# Replacements in a minibinder against cytochrome c

The target is cytochrome c from Pseudomonadota.

Target sequence: MRLKTHFCTTALIALSASLLACQEPAEPEAPVPGRWYTATQASSGEGLFQAHCASCHGDRAQGLAEDWRKTDADGNYPPPPLNGSAHAWHHPMAVLQRTIVNGGAPVSGVMPGFGETLSEAEVRAVIAYFQSLWADETYARWQEINAR

Starting binder: SKARAARFAKRAREKYQELKEEEPEEYAEPLALADEILDELEDEEEEDEDDDEEIDHAIDRLSLEGGPQHQLDVLKKLRDAL

In silico complex, binder last:
Amino acid sequence: MRLKTHFCTTALIALSASLLACQEPAEPEAPVPGRWYTATQASSGEGLFQAHCASCHGDRAQGLAEDWRKTDADGNYPPPPLNGSAHAWHHPMAVLQRTIVNGGAPVSGVMPGFGETLSEAEVRAVIAYFQSLWADETYARWQEINAR
Amino acid sequence: SKARAARFAKRAREKYQELKEEEPEEYAEPLALADEILDELEDEEEEDEDDDEEIDHAIDRLSLEGGPQHQLDVLKKLRDAL
């Protein structure tokens, strides 16, 4: 019996299993339990947040000002926390998206609009990331607001 | 203009009534001032839907940046301009 024949048979079985796994379309990732977003959306959103948002909102969306409710020396309100400790959870998804796309104009010129920088999917991924920092109770309250 | 001021105050009041359900005490003062502005203006203005989305966006930005204090600051400026 030739050693090549047994190796070819074993390789065909292993290749068949690999081909079956590779030929099927990827199963859609399930959302994080109790959340709208997937773990992949939150993870990719973290990268985008670090690249575009963290310089003003903090690496963990904690805000950089001591008190986000008070103006700075120039009379401007600072970029707020997005980690659930400020008011981002008061606003439905459509408002959060519009705010990121359009930025602060005409109310504030401090935050740029990201509509030409981030795709719609990337904007949602950024929101997934900072919502992933929200306590479950805060997210549940937001979910009720968002469903209205 | 007085028409724009009335539209702003009306839409702000609607938003504050929603937010009051979640934060009952934080929006009480802005809500009261919006009511005061509307009472002063007497709603004679024609509705203009062309800038309603811009007004709503502004109101949402005020809540996100500074919260009810920012809303109150803008309403005070609006009232003082009347």
């Amino acid at each position: 019996m030739r050693l090549k024949t047994h190796f070819c048979t074993t390789a065909l079985i292993a290749l068949s299993a690999s081909l079956l796994a590779c030929q099927e379309p990827a199963e859609p990732e399930a959302p994080v339990p109790g959340r709208w977003y997937t773990a992949t959306q939150a993870s990719s959103g973290e990268g985008l947040f670090q690249a575009h948002c963290a310089s003003c909102h903090g690496d963990r969306a904690q805000g950089l000002a001591e008190d986000w409710r008070k103006t700075d020396a120039d009379g401007n309100y600072p970029p707020p926390p997005l980690n659930g400790s400020a008011h981002a959870w008061h606003h439905p998804m459509a408002v959060l998206q519009r705010t990121i796309v359009n930025g602060g104009a005409p109310v504030s010129g401090v935050m740029p609009g990201f509509g030409e920088t981030l795709s719609e999917a990337e904007v949602r991924a950024v929101i997934a990331y900072f919502q992933s920092l929200w306590a479950d109770e805060t997210y549940a309250r937001w979910q009720e607001i968002n469903a209205r | 203009s007085k028409a724009r001021a009335a539209r702003f105050a009306k839409r702000a009041r609607e938003k504050y009534q929603e937010l009051k359900e979640e934060e009952p005490e934080e929006y009480a003062e802005p809500l009261a001032l919006a009511d005061e502005i509307l009472d002063e203006l007497e709603d004679e203005e024609e509705e203009d839907e062309d800038d309603d989305e811009e007004i709503d966006h502004a109101i949402d930005r005020l809540s996100l940046e500074g919260g009810p204090q920012h809303q109150l600051d803008v309403l005070k400026k609006l009232r003082d301009a009347l």

Every structure and outcome here is a computed prediction, with no laboratory measurement behind it.

## R61->L

Should R61->L, in binder helix 3, bind worse than the starting design?

Prediction: No, it should bind better. Arginine lies against target G104 and V107, whereas leucine meets T99, P106 and V107. This largely nonpolar patch probably prefers an uncharged side chain. The candidate becomes the parent, the best design so far.

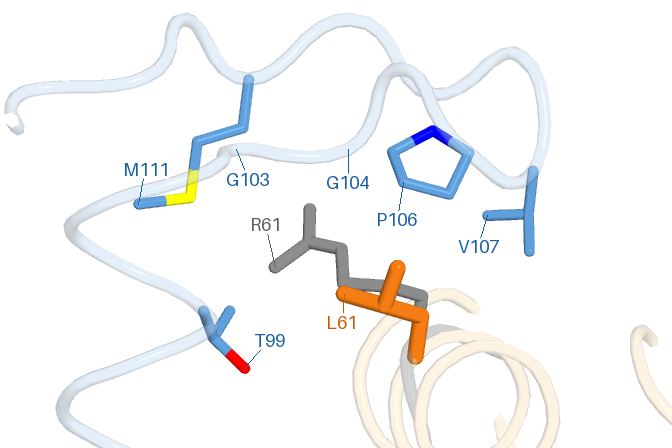
R61->L beside target T99, P106 and V107, with the old side chain gray, the new one orange and target residues blue. The close-ups each come from a single predicted structure, whose polar contacts are dashed; the discussion ignores those that don't recur across predictions.

## E18->Q, E23->V and D60->Y

Do E18->Q in helix 1, E23->V in the following loop and D60->Y in helix 3 leave affinity intact?

Prediction: No, expected affinity drops sharply, and no reliable complex emerges. In the parent, E18 grazes target R148, E23 meets target W89 and H90, and D60 meets target H91 and V95. Disturbing these contacts may matter, but no single replacement can be blamed.

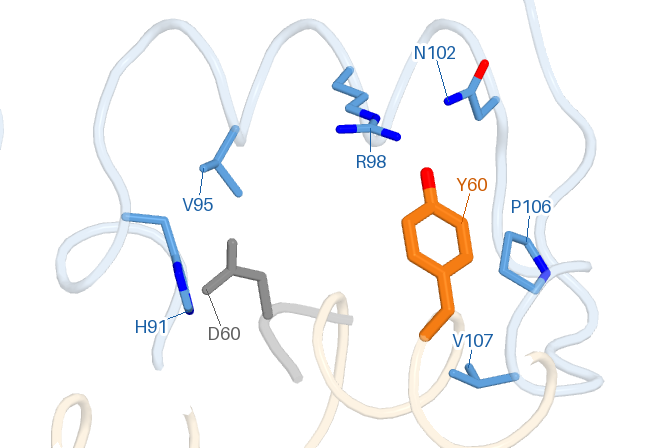
D60->Y, overlaid on the parent's pose, near target H91, V95 and R98.

## D39->E, E47->D and L62->I

Is the candidate with D39->E, E47->D and L62->I an improvement or a regression?

Prediction: Neither; modelled binding is on par, and the parent stays. Binder positions 39 (helix 2) and 47 (a loop) make no lasting target contact. In helix 3, isoleucine preserves leucine's hydrophobic contact with target V107.

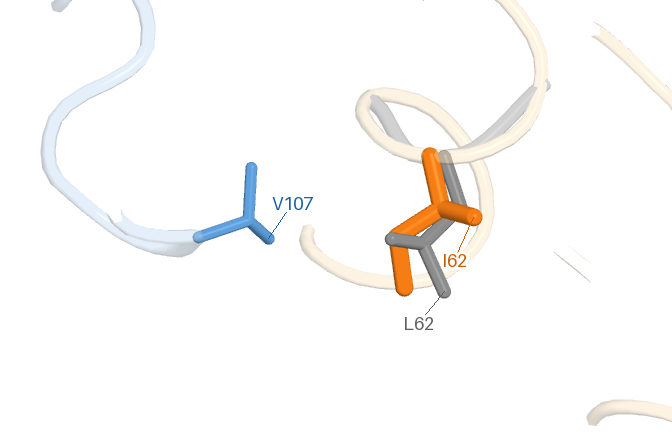
L62->I beside target V107.

## E47->D and L61->Y

Do E47->D and L61->Y weaken the interaction?

Prediction: No, the computed interaction tightens, and both replacements carry forward. Tyrosine keeps target T99 and V107, trades P106 for G103, G104, G109 and M111, and hydrogen-bonds to the M111 backbone. Binder H57 also gains contacts with target N102, G103 and P106. The broad ring and its hydroxyl plausibly help, since position 47 stays off the interface, though L61->Y is not tested alone.

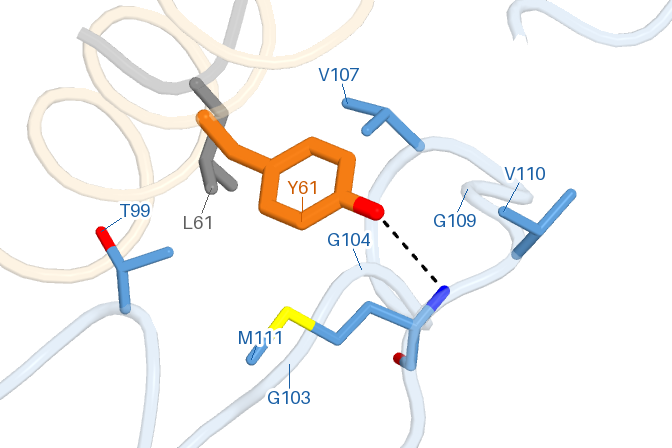
L61->Y among target T99, G103, V107, G109 and M111.

## E23->Q and L64->Y

Should the candidate with E23->Q and L64->Y bind worse than the parent?

Prediction: Yes, it is expected to bind far worse. Q23 retains contact with target H90. In helix 3, L64 nestles against target A88, H91 and T99; tyrosine keeps T99 but shifts to target P80, L82 and M111, hydrogen-bonding to the target's H57. Binder Y27 also loses target H90. The larger ring may fit leucine's site poorly.

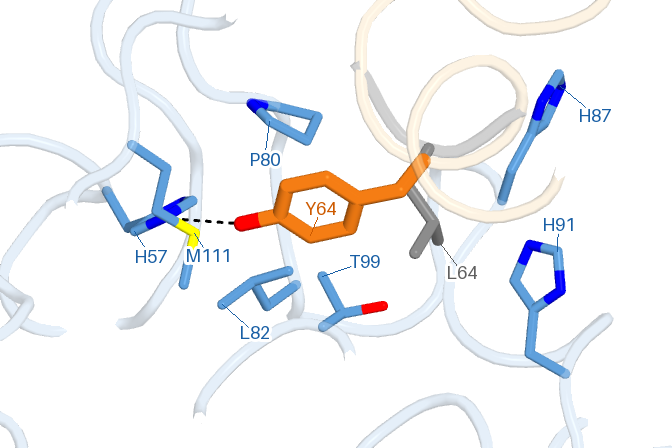
L64->Y among target H57, P80, L82, H91 and T99.

## E22->R, D56->P and D60->Q

Does affinity survive E22->R in helix 1 with D56->P and D60->Q in helix 3?

Prediction: No, predicted affinity falls steeply, and the binder cannot be placed reliably. The parent's E22 and D60 form salt bridges with target R141 and R98, respectively, while its D56 skims R98. Losing these acids could be costly, as could a helix-distorting proline.

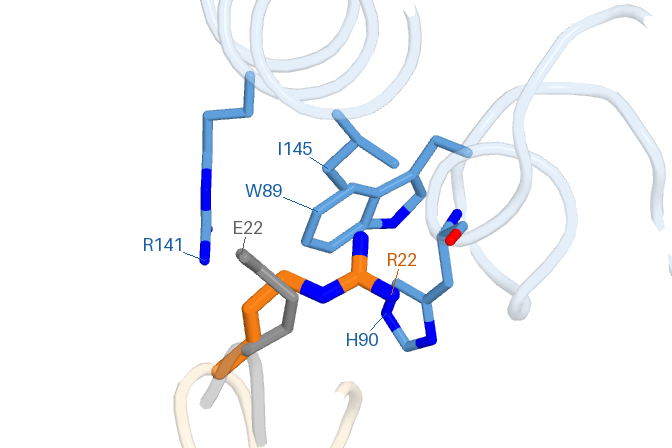
E22->R, overlaid on the parent's pose, near target R141 and I145.

## K15->Y and L19->Y

Are K15->Y and L19->Y, both in helix 1, a gain or a setback for binding?

Prediction: Neither; the candidate should match the parent, which stays. K15 only brushes target H91 and V95, whereas Y15 hydrogen-bonds to target H90. Y19 keeps target H90, bonds to its backbone, and exchanges H91 for W89 and I145. Losses elsewhere, including binder E26's bond to target H87, may offset these gains.

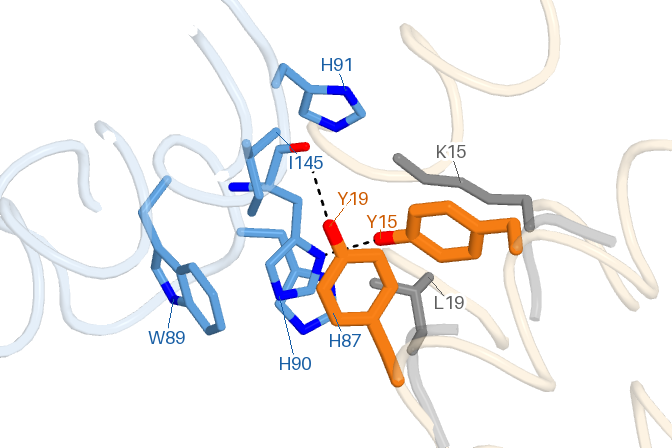
K15->Y and L19->Y near target W89, H90 and I145, with the parent overlaid on the new pose.

## H70->K

Does H70->K, in helix 4, weaken the interaction?

Prediction: Yes, the modelled interaction weakens. Both side chains touch target Y77, but binder E26 loses its links to target R69 and H87, and binder Y27 its hydrogen bond to target H90. A ring against Y77 may steady the binder better than a flexible, charged chain.

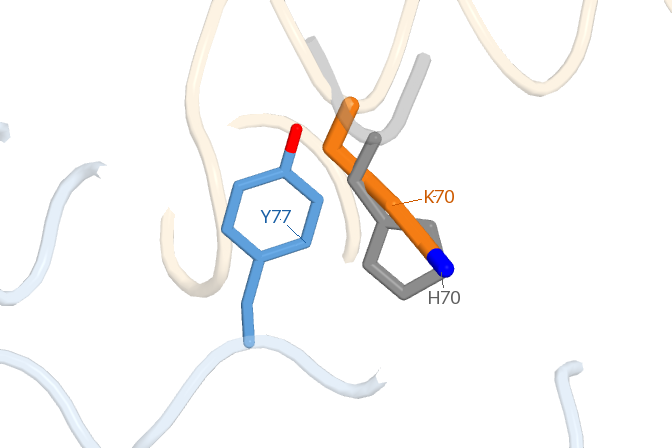
H70->K beside target Y77.

## L19->D, H57->A and E65->S

Should L19->D, H57->A and E65->S make binding worse?

Prediction: No, it should be about the same, so the parent stays. D19 gives up target H91 but hydrogen-bonds to H90. In helix 3, A57 keeps only target P106, losing R98, N102 and G103. Loop residue S65 loses glutamate's bond to the target V110 backbone. These contacts may be dispensable, or balanced by new ones such as binder E23's salt bridge with target R69.

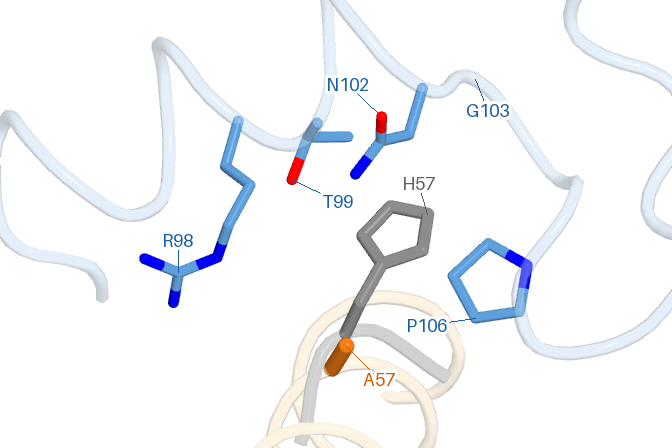
H57->A near target R98, N102, G103 and P106.

## Y27->W and G66->A

Do Y27->W in helix 2 and G66->A in a loop preserve affinity?

Prediction: No, computed affinity drops. Y27 hydrogen-bonds to target H87 and H90, while tryptophan, bulkier and without the hydroxyl, finds no stable contact. A66 sits more closely against target Y77, but neighbouring binder E65 loses its bond to target V110. Either replacement could be responsible.

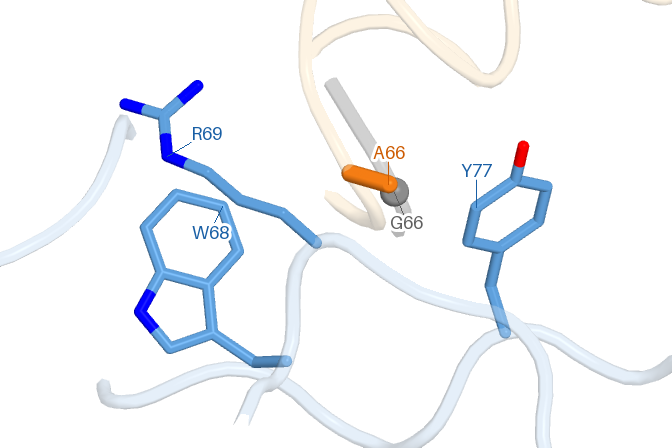
G66->A near target W68, R69 and Y77.

## Y27->N and D73->Y

Is pairing Y27->N with D73->Y, in helix 4, an improvement or a regression?

Prediction: A large regression in expected binding. Neither new side chain holds on to the target, so Y27's hydrogen bonds to target H87 and H90 disappear, along with D73's to target Y77. Asparagine may be too short to stand in for tyrosine.

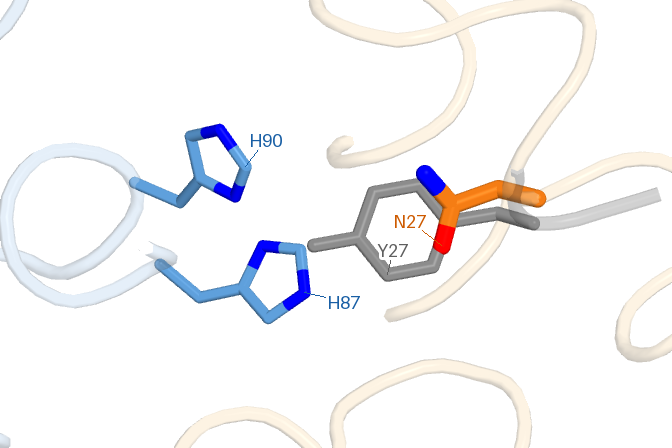
Y27->N near target H87 and H90.

## E22->F and L64->K

Do E22->F and L64->K loosen the interaction?

Prediction: Yes, the predicted interaction weakens greatly. F22 gives up the salt bridge with target R141 but spreads across target W89, E144, I145 and R148. K64 leaves target A88 and H91, touching P80 and T99. A charge in leucine's site is a plausible cost, though the replacements are not separated.

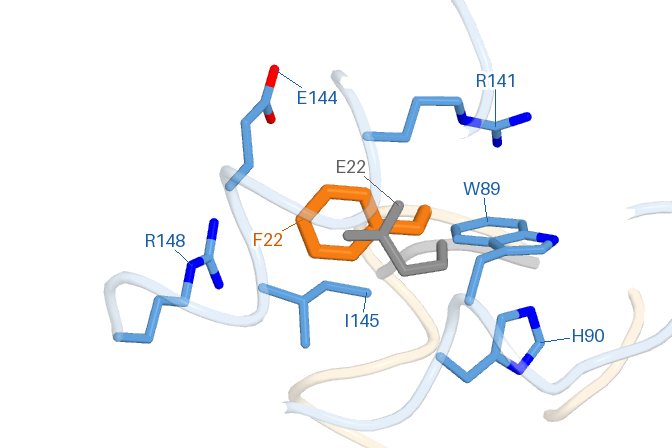
E22->F among target W89, R141, E144, I145 and R148.

## E22->Y, Y61->H and P68->R

Should the candidate with E22->Y, Y61->H and P68->R bind worse than the parent?

Prediction: No, it should bind better, and all three replacements carry forward. Y22 forgoes the salt bridge with target R141, covers W89, E144, I145 and R148 as phenylalanine does, and adds hydrogen bonds to E144 and R148. Binder E23 takes over the bridge. Meanwhile, H61 retains only target V107, and R68 in helix 4 leaves target H87 and merely grazes R69. The contacts suggest a benefit from Y22, but nothing isolates it.

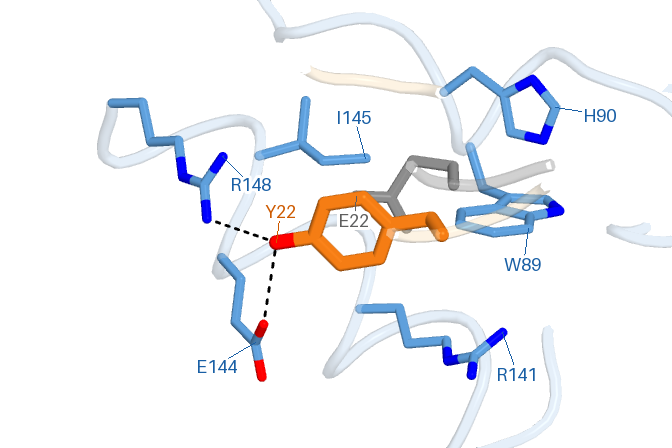
E22->Y among target W89, R141, E144, I145 and R148.

## E18->N

Does E18->N leave affinity intact?

Prediction: Yes, modelled affinity holds, and the parent stays. The parent's E18 now forms a salt bridge with target R148, which the shorter, neutral asparagine hardly reaches. That bridge apparently contributes little.

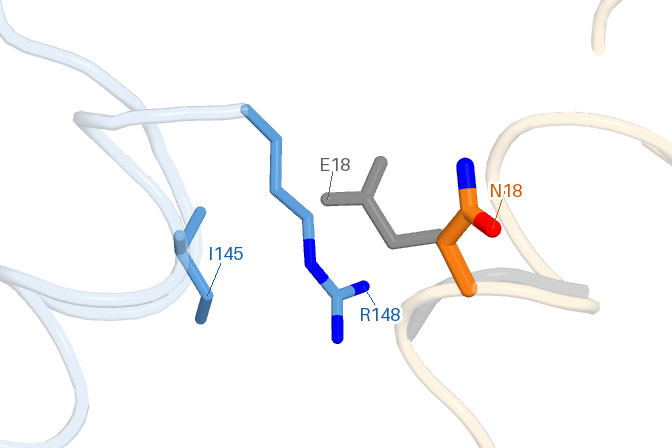
E18->N near target I145 and R148.

## E26->Q, A58->G and L64->Q

Do E26->Q, A58->G and L64->Q amount to an improvement or a regression?

Prediction: A large regression in computed binding, with no dependable pose. The parent's E26, in helix 2, pairs with target R69, its A58 skims target V107, and its L64 rests against target A88, H91 and T99. Lost charge, a glycine loosening helix 3 and a polar substitute for leucine could each contribute.

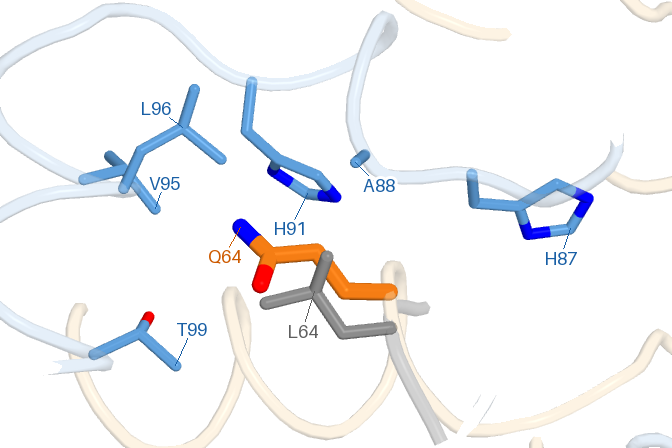
L64->Q, overlaid on the parent's pose, near target A88, H91 and T99.

## H70->F

Does H70->F weaken the interaction?

Prediction: No, the expected interaction is essentially unaffected, and the parent stays. Phenylalanine keeps target Y77 and adds V107. Set beside the lysine result, this suggests that either ring serves here.

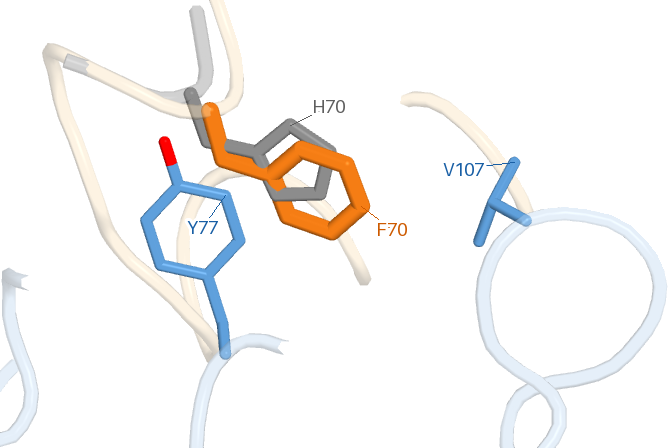
H70->F beside target Y77 and V107.

## E18->K

Should the E18->K candidate bind worse than the parent?

Prediction: No, it should bind about equally, and the parent stays. The salt bridge with target R148 disappears, and binder Y22 no longer lies against that arginine. Tolerance of both asparagine and a reversed charge suggests that position 18 is peripheral.

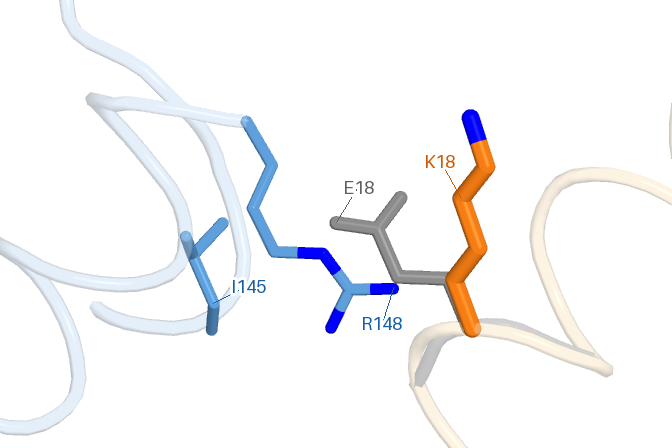
E18->K near target I145 and R148.

## What the predictions favor

The best design carries E22->Y, E47->D, R61->H and P68->R, and is predicted to bind far better than the start.

Final binder: SKARAARFAKRAREKYQELKEYEPEEYAEPLALADEILDELEDEEEDDEDDDEEIDHAIDHLSLEGGRQHQLDVLKKLRDAL

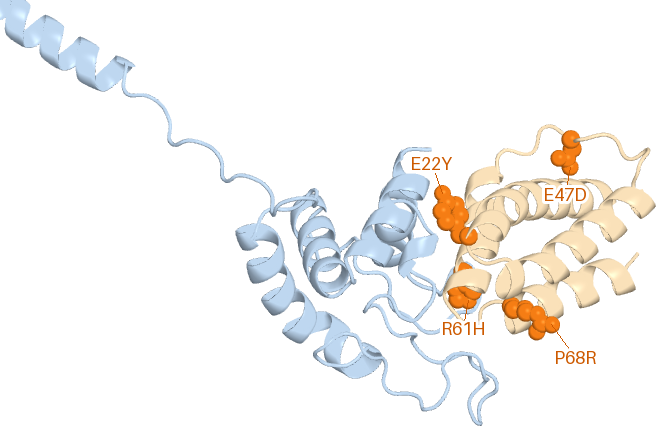
The final complex, with the target pale blue, the binder pale orange and side chains that differ from the start as orange spheres.

The predictions favor a binder centred on target H87 to H91, with leucine at position 64 against target A88, H91 and T99, and a hydrogen-bonding tyrosine at 27. Every candidate replacing either fares worse, although each includes other replacements.

At binder position 61, leucine improves on arginine, and tyrosine and histidine appear in successively better designs, suggesting an uncharged side chain beside target V107. The favored design also has tyrosine at 22, a ring at 70, and acids at 26, 60 and 73 facing target R69, R98 and Y77, respectively. Binder positions 18, 19 and 57 appear more forgiving.

The predictions argue against lysine at 70 and, less directly, against aromatic, charged or polar residues at 64, loss of the acid at 60, and proline or glycine within helix 3. Added contacts alone do not ensure better predicted binding.